# Nanobody design against a bacterial ABM domain-containing protein

Target sequence: MVVLVAHAHIKPESLPAYLELATAMLAPSQAEEPCITYEFFQHPTDPNHIVFVEEWTTRAGLQDHFEMPHFKEFVKATAALVESSNIRIYEVAGHEDL

Starting nanobody, numbered sequentially along the chain: QVQLVESGGGLVQAGDSLRLSCAASGLTFSNYVMGWFRQAPGREREFVASILRSGFPIYGTDSVKGRFAISRDNAKNTMYLQMNSLKPEDTAVYYCAAARFFSYDDDYDYWGQGTQVTVSS

Computed backbone of the complex, before any changes:
């Protein structure tokens, strides 16, 4: 299992467009067989700070996601809307629900 | 019943301008991404431009972006495509389309019948 955390800092004037495009990613990404969780959130005091939190069954499954048409379209459509971003992938041995 | 009706096509000369309109009915217009596609004889239908619910425009190529401008008027349930500096290569049937979510592909939910644009040299 892998966990992906992506931070994006959106140009202020571009936030409505970014949120619309990011929302469109949810259904097709969640329909991918290796996808466990696919969600994004807005920082409570910085609305231009968006965080994706994703869980995938395997690192290979996450790589397949990067090759999906909806992912490539998202990157193309949002490239000019983002000031900066970073992505971190965690390989995890397991999890515990509390 | 959803209907999309294009208008404003015609025959023009290279360098001329045209404004296409797409009137929508039978849907809550403000909830849809609206798009323009075009198809020349013997070619696949290609993405021209879309306008998001937020009013943000997305264009298919840099050539289109520099010459074409997409807009929407939610009060009139109408989308527009202003086409400037027209070239013979822009000759095609132009289709209006609507979807809940943006796509570069021609997989939109609703389609108009198309309007012919012909640009002579």
């Amino acid at each position: 299992m892998v966990v992906l955390v992506a931070h994006a800092h959106i140009k202020p004037e571009s936030l409505p467009a970014y949120l619309e495009l990011a929302t469109a990613m949810l259904a097709p990404s969640q329909a991918e067989e290796p996808c466990i969780t696919y969600e994004f959130f807005q920082h409570p005091t910085d609305p231009n700070h968006i965080v994706f939190v994703e869980e995938w069954t395997t690192r290979a499954g996450l790589q397949d996601h990067f090759e999906m048409p909806h992912f490539k379209e998202f990157v193309k459509a949002t490239a000019a809307l983002v000031e900066s971003s970073n992505i971190r992938i965690y390989e995890v041995a397991g999890h515990e629900d509390l | 019943q959803v209907q999309l009706v294009e208008s404003g096509g015609g025959l023009v000369q290279a360098g001329d301008s045209l404004r296409l309109s797409c009137a929508a009915s039978g849907l809550t217009f403000s909830n849809y991404v609206m798009g323009w596609f075009r198809q020349a004889p013997g070619r696949e239908r290609e993405f021209v431009a879309s306008i998001l619910r937020s009013g943000f425009p997305i264009y298919g190529t840099d050539s289109v972006k520099g010459r074409f401008a997409i807009s929407r008027d939610n009060a009139k349930n109408t989308m527009y495509l202003q086409m400037n500096s027209l070239k013979p290569e822009d000759t095609a049937v132009y289709y209006c389309a609507a979807a809940r979510f943006f796509s570069y592909d021609d997989d939109y939910d609703y389609w108009g019948q198309g309007t012919q644009v012909t640009v002579s040299s």

Every structure and outcome here is a computed prediction, not a laboratory measurement.

## 1. L52M, R53Y, F56Y

All three mutations are in the binder's CDR2. L52 rests against target A17, E20 and L21, R53 forms a salt bridge and a backbone hydrogen bond with E20, and F56 touches A17 and L81. All told, this variant is predicted to bind much more weakly than the starting design. It cannot be placed reliably on the target. Losing the charge pair may matter, but the three effects are inseparable.

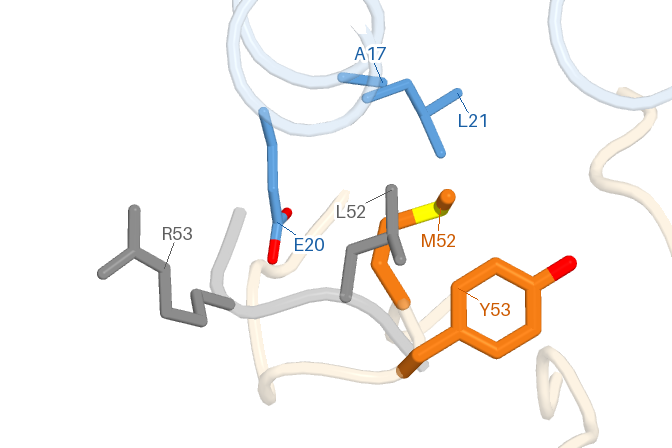
L52M and R53Y beside A17, E20 and L21, with old side chains gray, new ones orange and target residues blue. The close-ups each come from a single predicted structure, whose polar contacts are dashed; the text goes by what most predictions agree on, which may be fewer bonds.

## 2. L52N

This candidate changes only the leucine lying against target A17, E20 and L21. L52N sharply weakens predicted binding. No dependable pose emerges. Asparagine is close to leucine in size but polar, which suggests that this patch needs a hydrophobic partner.

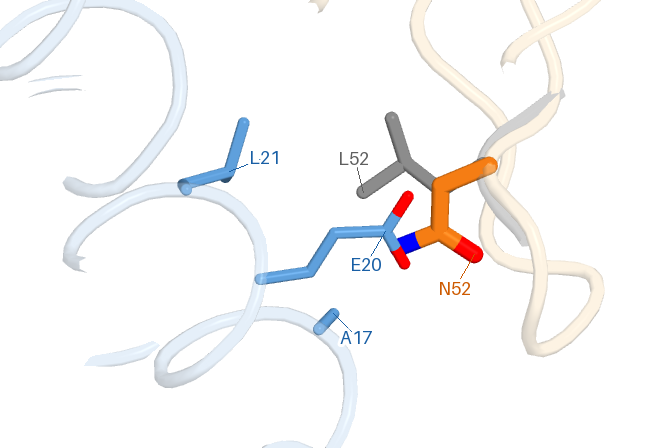
L52N overlaid on the earlier pose, near target A17, E20 and L21.

## 3. F102Y, Y104N

In CDR3, F102 contacts target L21, while Y104 leans on E73 and K76. The variant is expected to bind worse. Its placement is uncertain, but either a hydroxyl beside L21 or the loss of the ring at 104 could be responsible.

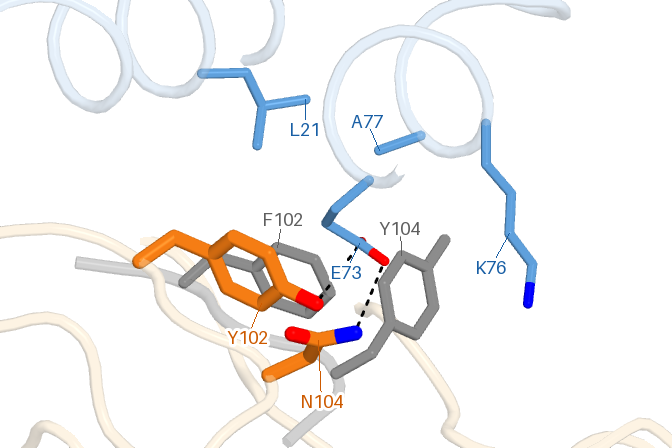
F102Y and Y104N with target L21, E73, K76 and A77.

## 4. I58N

Binder I58, in CDR2, only grazes target L21 and A77. The prediction for I58N is a large loss in affinity. No clear pose remains, and such light contacts do not explain so big a drop. Isoleucine may shelter the hydrophobic patch or support its own loop.

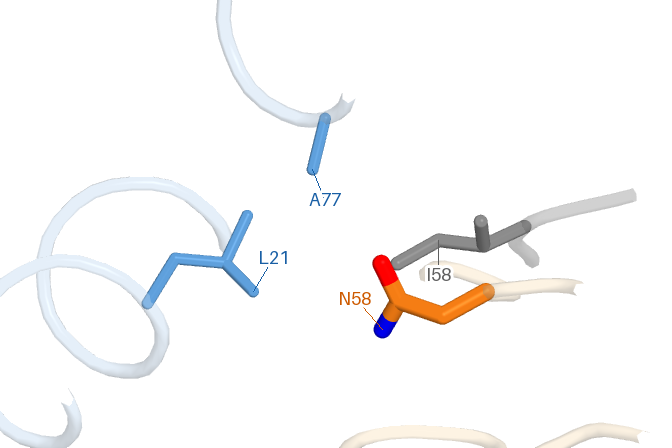
I58N near target L21 and A77.

## 5. S54E, F56V, F102L

Binder S54 touches target P16 and makes a backbone hydrogen bond with E20. F56 meets A17 and L81, and F102 meets L21. All told, the variant binds far more weakly in the model. Its contacts are unresolved. Glutamate could repel E20, and both smaller hydrophobic residues offer less surface than the rings they replace.

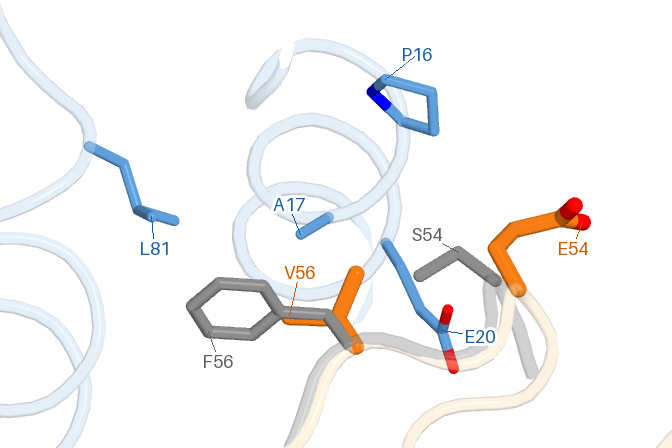
S54E and F56V overlaid on the earlier pose, with target P16, A17, E20 and L81.

## 6. S54H, F56I, S103R

S54 sits against target P16 and E20, F56 against A17 and L81, and CDR3's S103 just reaches E73. These mutations greatly weaken predicted binding. No trustworthy pose shows whether arginine pairs with E73. Crowding at 54 or the missing ring at 56 may outweigh any attraction.

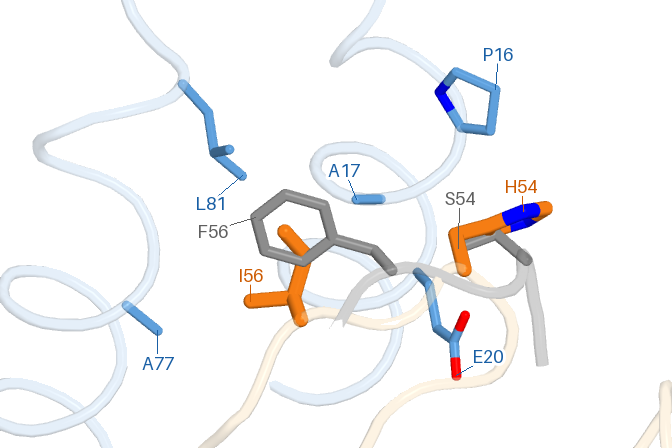
S54H and F56I with target P16, A17, E20, A77 and L81.

## 7. L52R, I58E, Y104S

L52 and, more lightly, I58 touch target L21, while Y104 contacts E73 and K76. The variant is expected to bind much worse. It finds no convincing position. Charges at 52 and 58 plausibly suit the hydrophobic patch poorly, as the asparagines did.

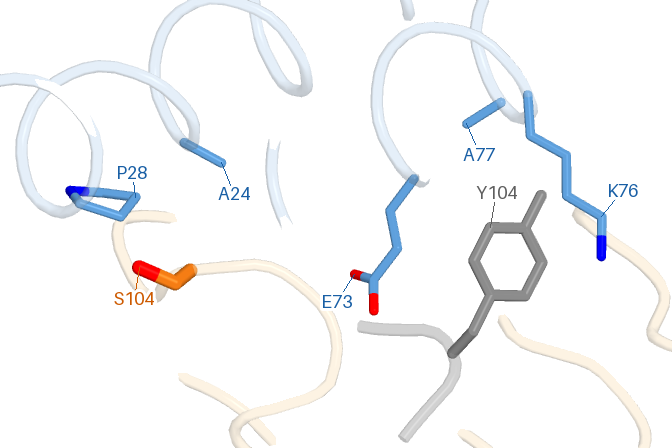
Y104S overlaid on the earlier pose, with target A24, P28, E73, K76 and A77.

## 8. L52Y, R53V, D105Y

L52 contacts target A17, E20 and L21, R53 pairs with E20, and CDR3's D105 lies near the like-charged E73. The computed result is a steep loss in affinity. The pose is uncertain. Any relief of repulsion at 105 may be masked by a bulkier residue at 52 and an uncharged one at 53.

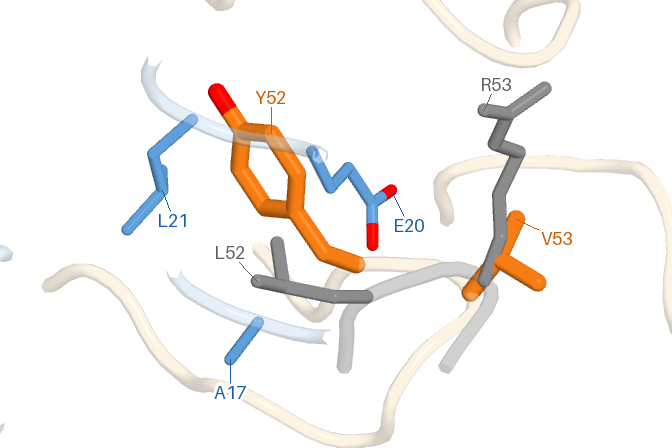
L52Y and R53V beside target A17, E20 and L21.

## 9. R53D

This mutation reverses the charge of the binder residue paired with target E20. All told, the R53D variant is predicted to bind far more weakly. No reliable complex forms in the model. The likely cause is an acid facing another acid where there was a salt bridge.

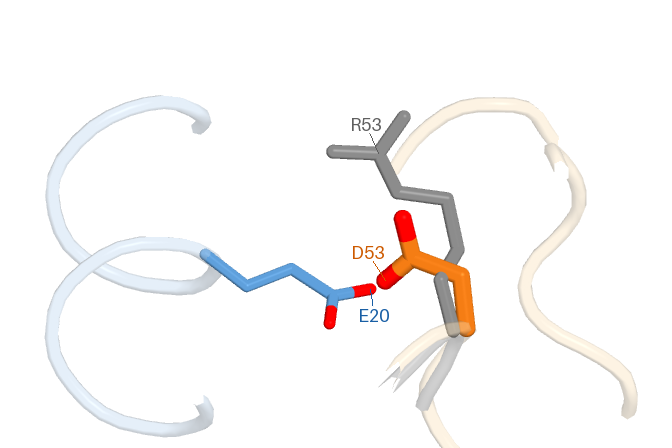
R53D overlaid on the earlier pose, near target E20.

## 10. R53N, F56E, Y104Q

R53 engages target E20, F56 touches A17 and L81, and Y104 touches E73 and K76. Together the mutations severely weaken modelled binding. The new contacts are unknown. Removing two rings and a positive charge, while adding an acid by a nonpolar surface, offers several possible causes.

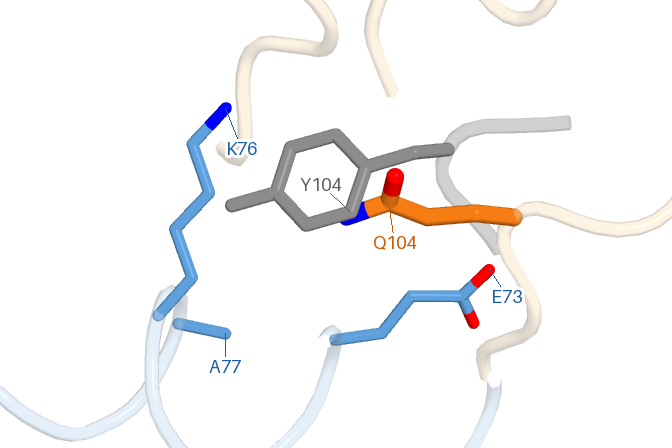
Y104Q with target E73, K76 and A77.

## 11. R53K, S54F, Y104F

R53 and S54 both hydrogen-bond with target E20 through the backbone, and Y104 rests on E73 and K76. The variant is expected to bind much worse. It has no well-defined pose. Two mutations are conservative, so suspicion falls on the large ring at 54, though it is not tested alone.

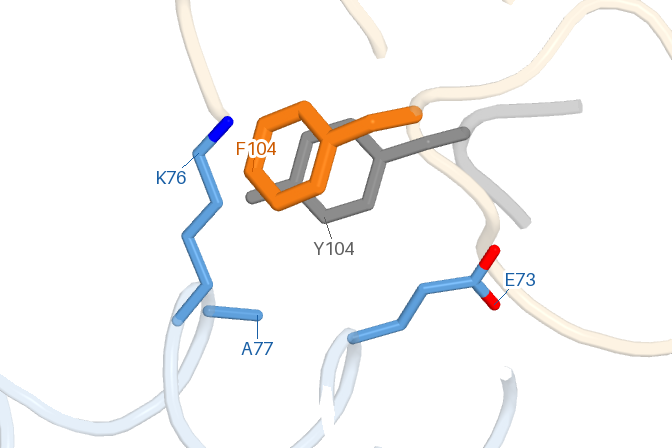
Y104F with target E73, K76 and A77.

## 12. S54A

This candidate removes the hydroxyl from the serine beside target P16 and E20. The prediction for S54A is a gain in affinity, and it becomes the running best. A54 keeps the P16 contact and the backbone hydrogen bond, so the hydroxyl appears dispensable. Those unchanged contacts do not explain the gain, though a methyl group may suit the proline better. Elsewhere in this model, binder S103 hydrogen-bonds to E73, and R53 touches E20 without a salt bridge.

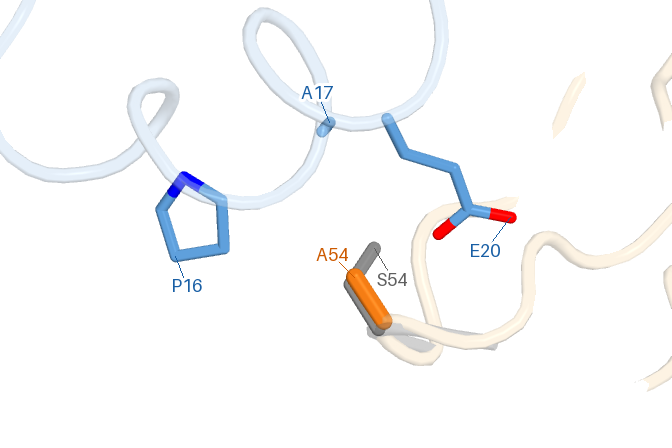
S54A beside target P16, A17 and E20.

## 13. R53Y, A54I

In the running best, R53 and A54 both contact target E20, and A54 also touches P16. All told, this variant is predicted to bind much more weakly. It cannot be docked with confidence. Every larger residue at 54 has come with a loss, suggesting limited room, but always alongside other mutations.

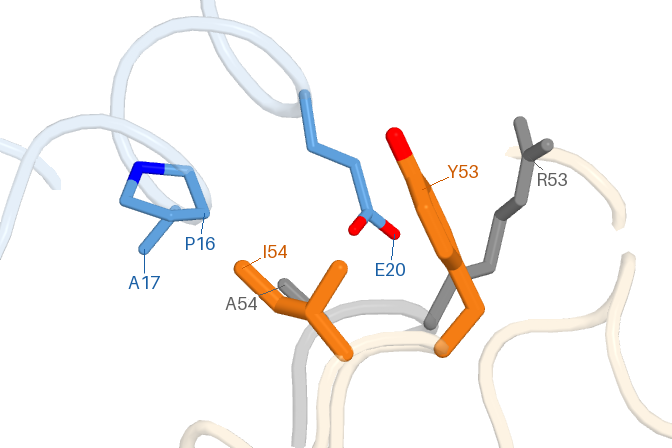
A54I and R53Y overlaid on the earlier pose, with target P16, A17 and E20.

## 14. S103P, Y104M

Binder S103 hydrogen-bonds to target E73, and Y104 contacts E73, K76 and A77. The pair greatly weakens predicted binding. The pose is unresolved. Proline lacks serine's hydrogen-bond donors and may distort CDR3, while methionine gives up the flat ring.

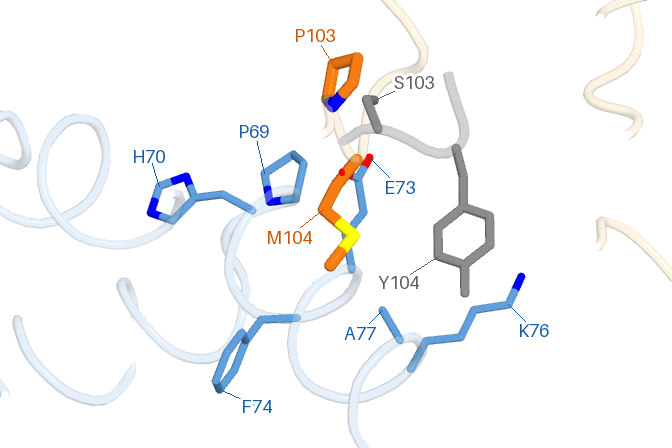
Y104M and S103P overlaid on the earlier pose, with target P69, H70, E73, F74, K76 and A77.

## 15. F102A, S103G

F102 lies against target L21 and A77, and S103 bonds to E73. The variant is expected to bind far worse. No credible pose results. Trimming both side chains probably removes hydrophobic contact and loosens the loop.

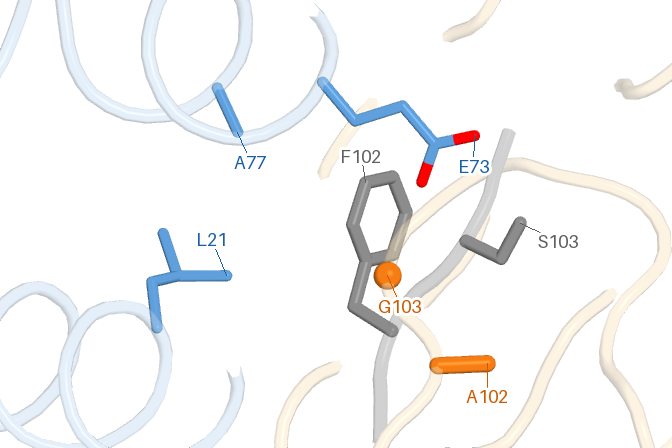
F102A and S103G overlaid on the earlier pose, with target L21, E73 and A77.

## 16. F101Y, F102E

In CDR3, F101 touches target A24, and F102 touches L21 and A77. The computed outcome is a large loss in affinity. Placement is again unclear. A charge against L21 is the likelier culprit, although neither mutation is isolated.

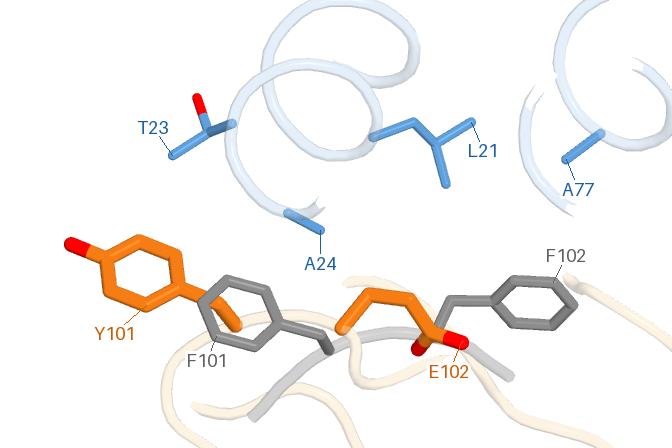
F102E and F101Y with target L21, T23, A24 and A77.

## 17. R53K, Y104F, D105Y

R53 contacts target E20, Y104 lies along E73, K76 and A77, and D105 sits near the acidic E73. All told, this variant is predicted to bind more strongly, and it becomes the running best with A54 retained.

The pose shifts. K53 keeps the contact and backbone hydrogen bond with E20. F104 now nestles among target L21, A24, M25, H70, E73 and F74. Y105 touches P28, P69 and H70, hydrogen-bonding to H70, including its backbone. Binder A54 gains A17 and F56 gains L21 and A77, while the F101 contact with A24 and the S103 bond to E73 disappear.

Without its hydroxyl, the ring at 104 plausibly fits this largely hydrophobic pocket, and tyrosine at 105 replaces repulsion with useful contacts. No mutation earns the credit alone. All three appear in candidate 8 or 11, so their value seems to depend on the accompanying residues.

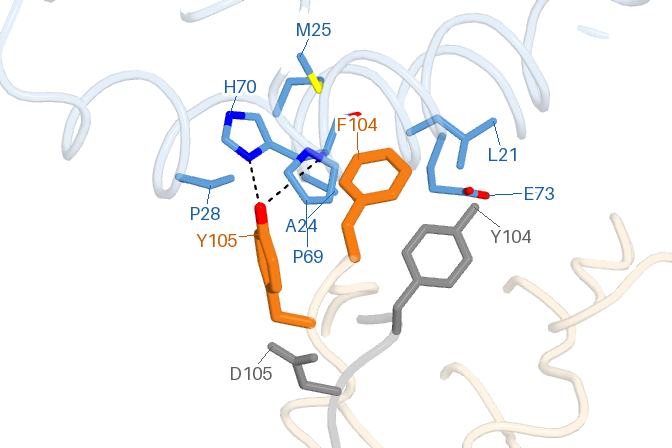
Y104F and D105Y, with the old binder overlaid on the new pose, near target L21, A24, M25, P28, P69, H70 and E73.

## 18. V33A, I58M

V33, in CDR1, only brushes target E20, and I58 only brushes L21. The pair strengthens predicted binding and joins the running best. A33 remains marginal, while M58 makes fuller contact with L21. A flexible hydrophobic side chain may reach that leucine better, consistent with the losses seen with polar residues here, but V33A could also contribute.

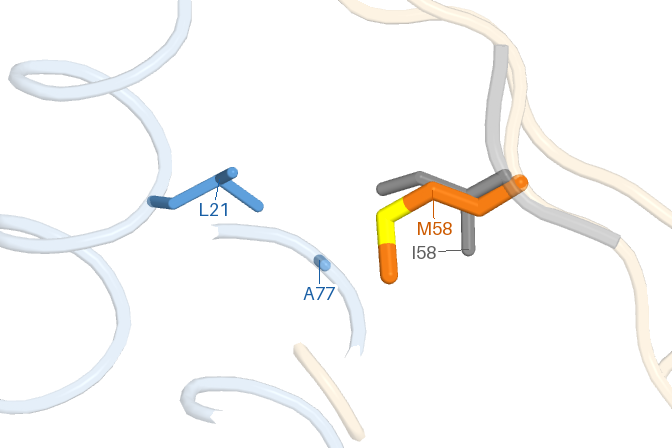
I58M near target L21 and A77.

## 19. F104W

Binder F104 sits among target L21, A24, M25, H70, E73 and F74. The F104W variant is expected to bind worse and is not kept. Tryptophan retains those neighbors, reaches A77 and hydrogen-bonds to the backbone of L21. The added contacts do not explain the loss, though the larger ring may strain the fit.

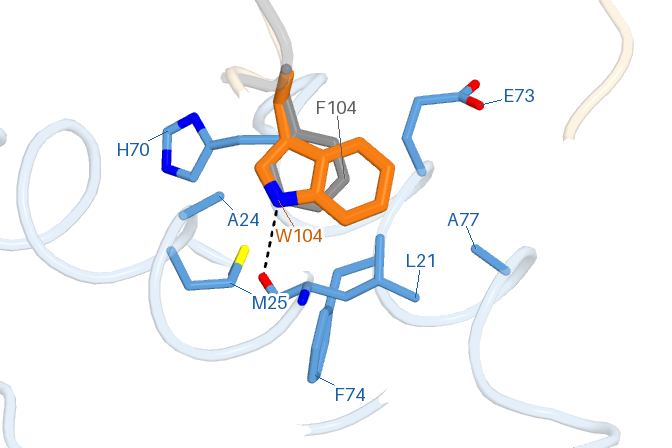
F104W among target L21, A24, M25, H70, E73, F74 and A77.

## What this target wants from a binder

The best design is candidate 18, carrying V33A, R53K, S54A, I58M, Y104F and D105Y. It has a confidently modelled interface and is predicted to bind far better than the start.

Final sequence: QVQLVESGGGLVQAGDSLRLSCAASGLTFSNYAMGWFRQAPGREREFVASILKAGFPMYGTDSVKGRFAISRDNAKNTMYLQMNSLKPEDTAVYYCAAARFFSFYDDYDYWGQGTQVTVSS

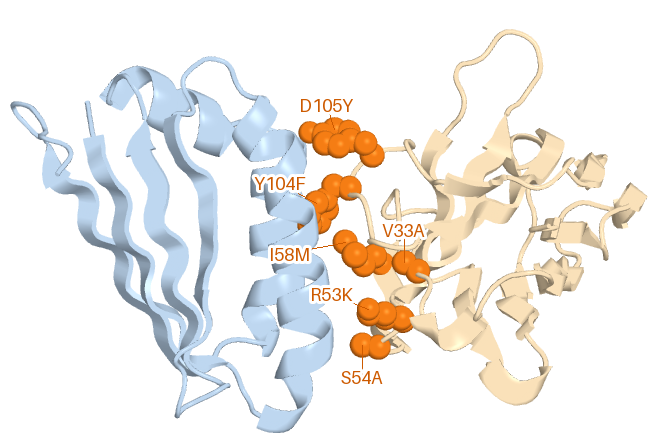
The final complex, with the target pale blue, the binder pale orange and side chains that differ from the start as orange spheres.

The predictions favor hydrophobic coverage of a helical surface centered on target L21, supplied by binder L52, F56, M58, F102 and F104. Beside target E20 and P16, they favor a basic residue at 53 and a small one, alanine, at 54, both making backbone hydrogen bonds with E20. In CDR3, they favor phenylalanine at 104 for the pocket between L21 and F74, together with tyrosine at 105 reaching P28, P69 and H70.

Single mutations argue against asparagine at 52 or 58, aspartate at 53 and tryptophan at 104. Combined mutations suggest, less firmly, avoiding bulk at 54, charges against the hydrophobic patch, and replacement of the phenylalanines at 56 and 102.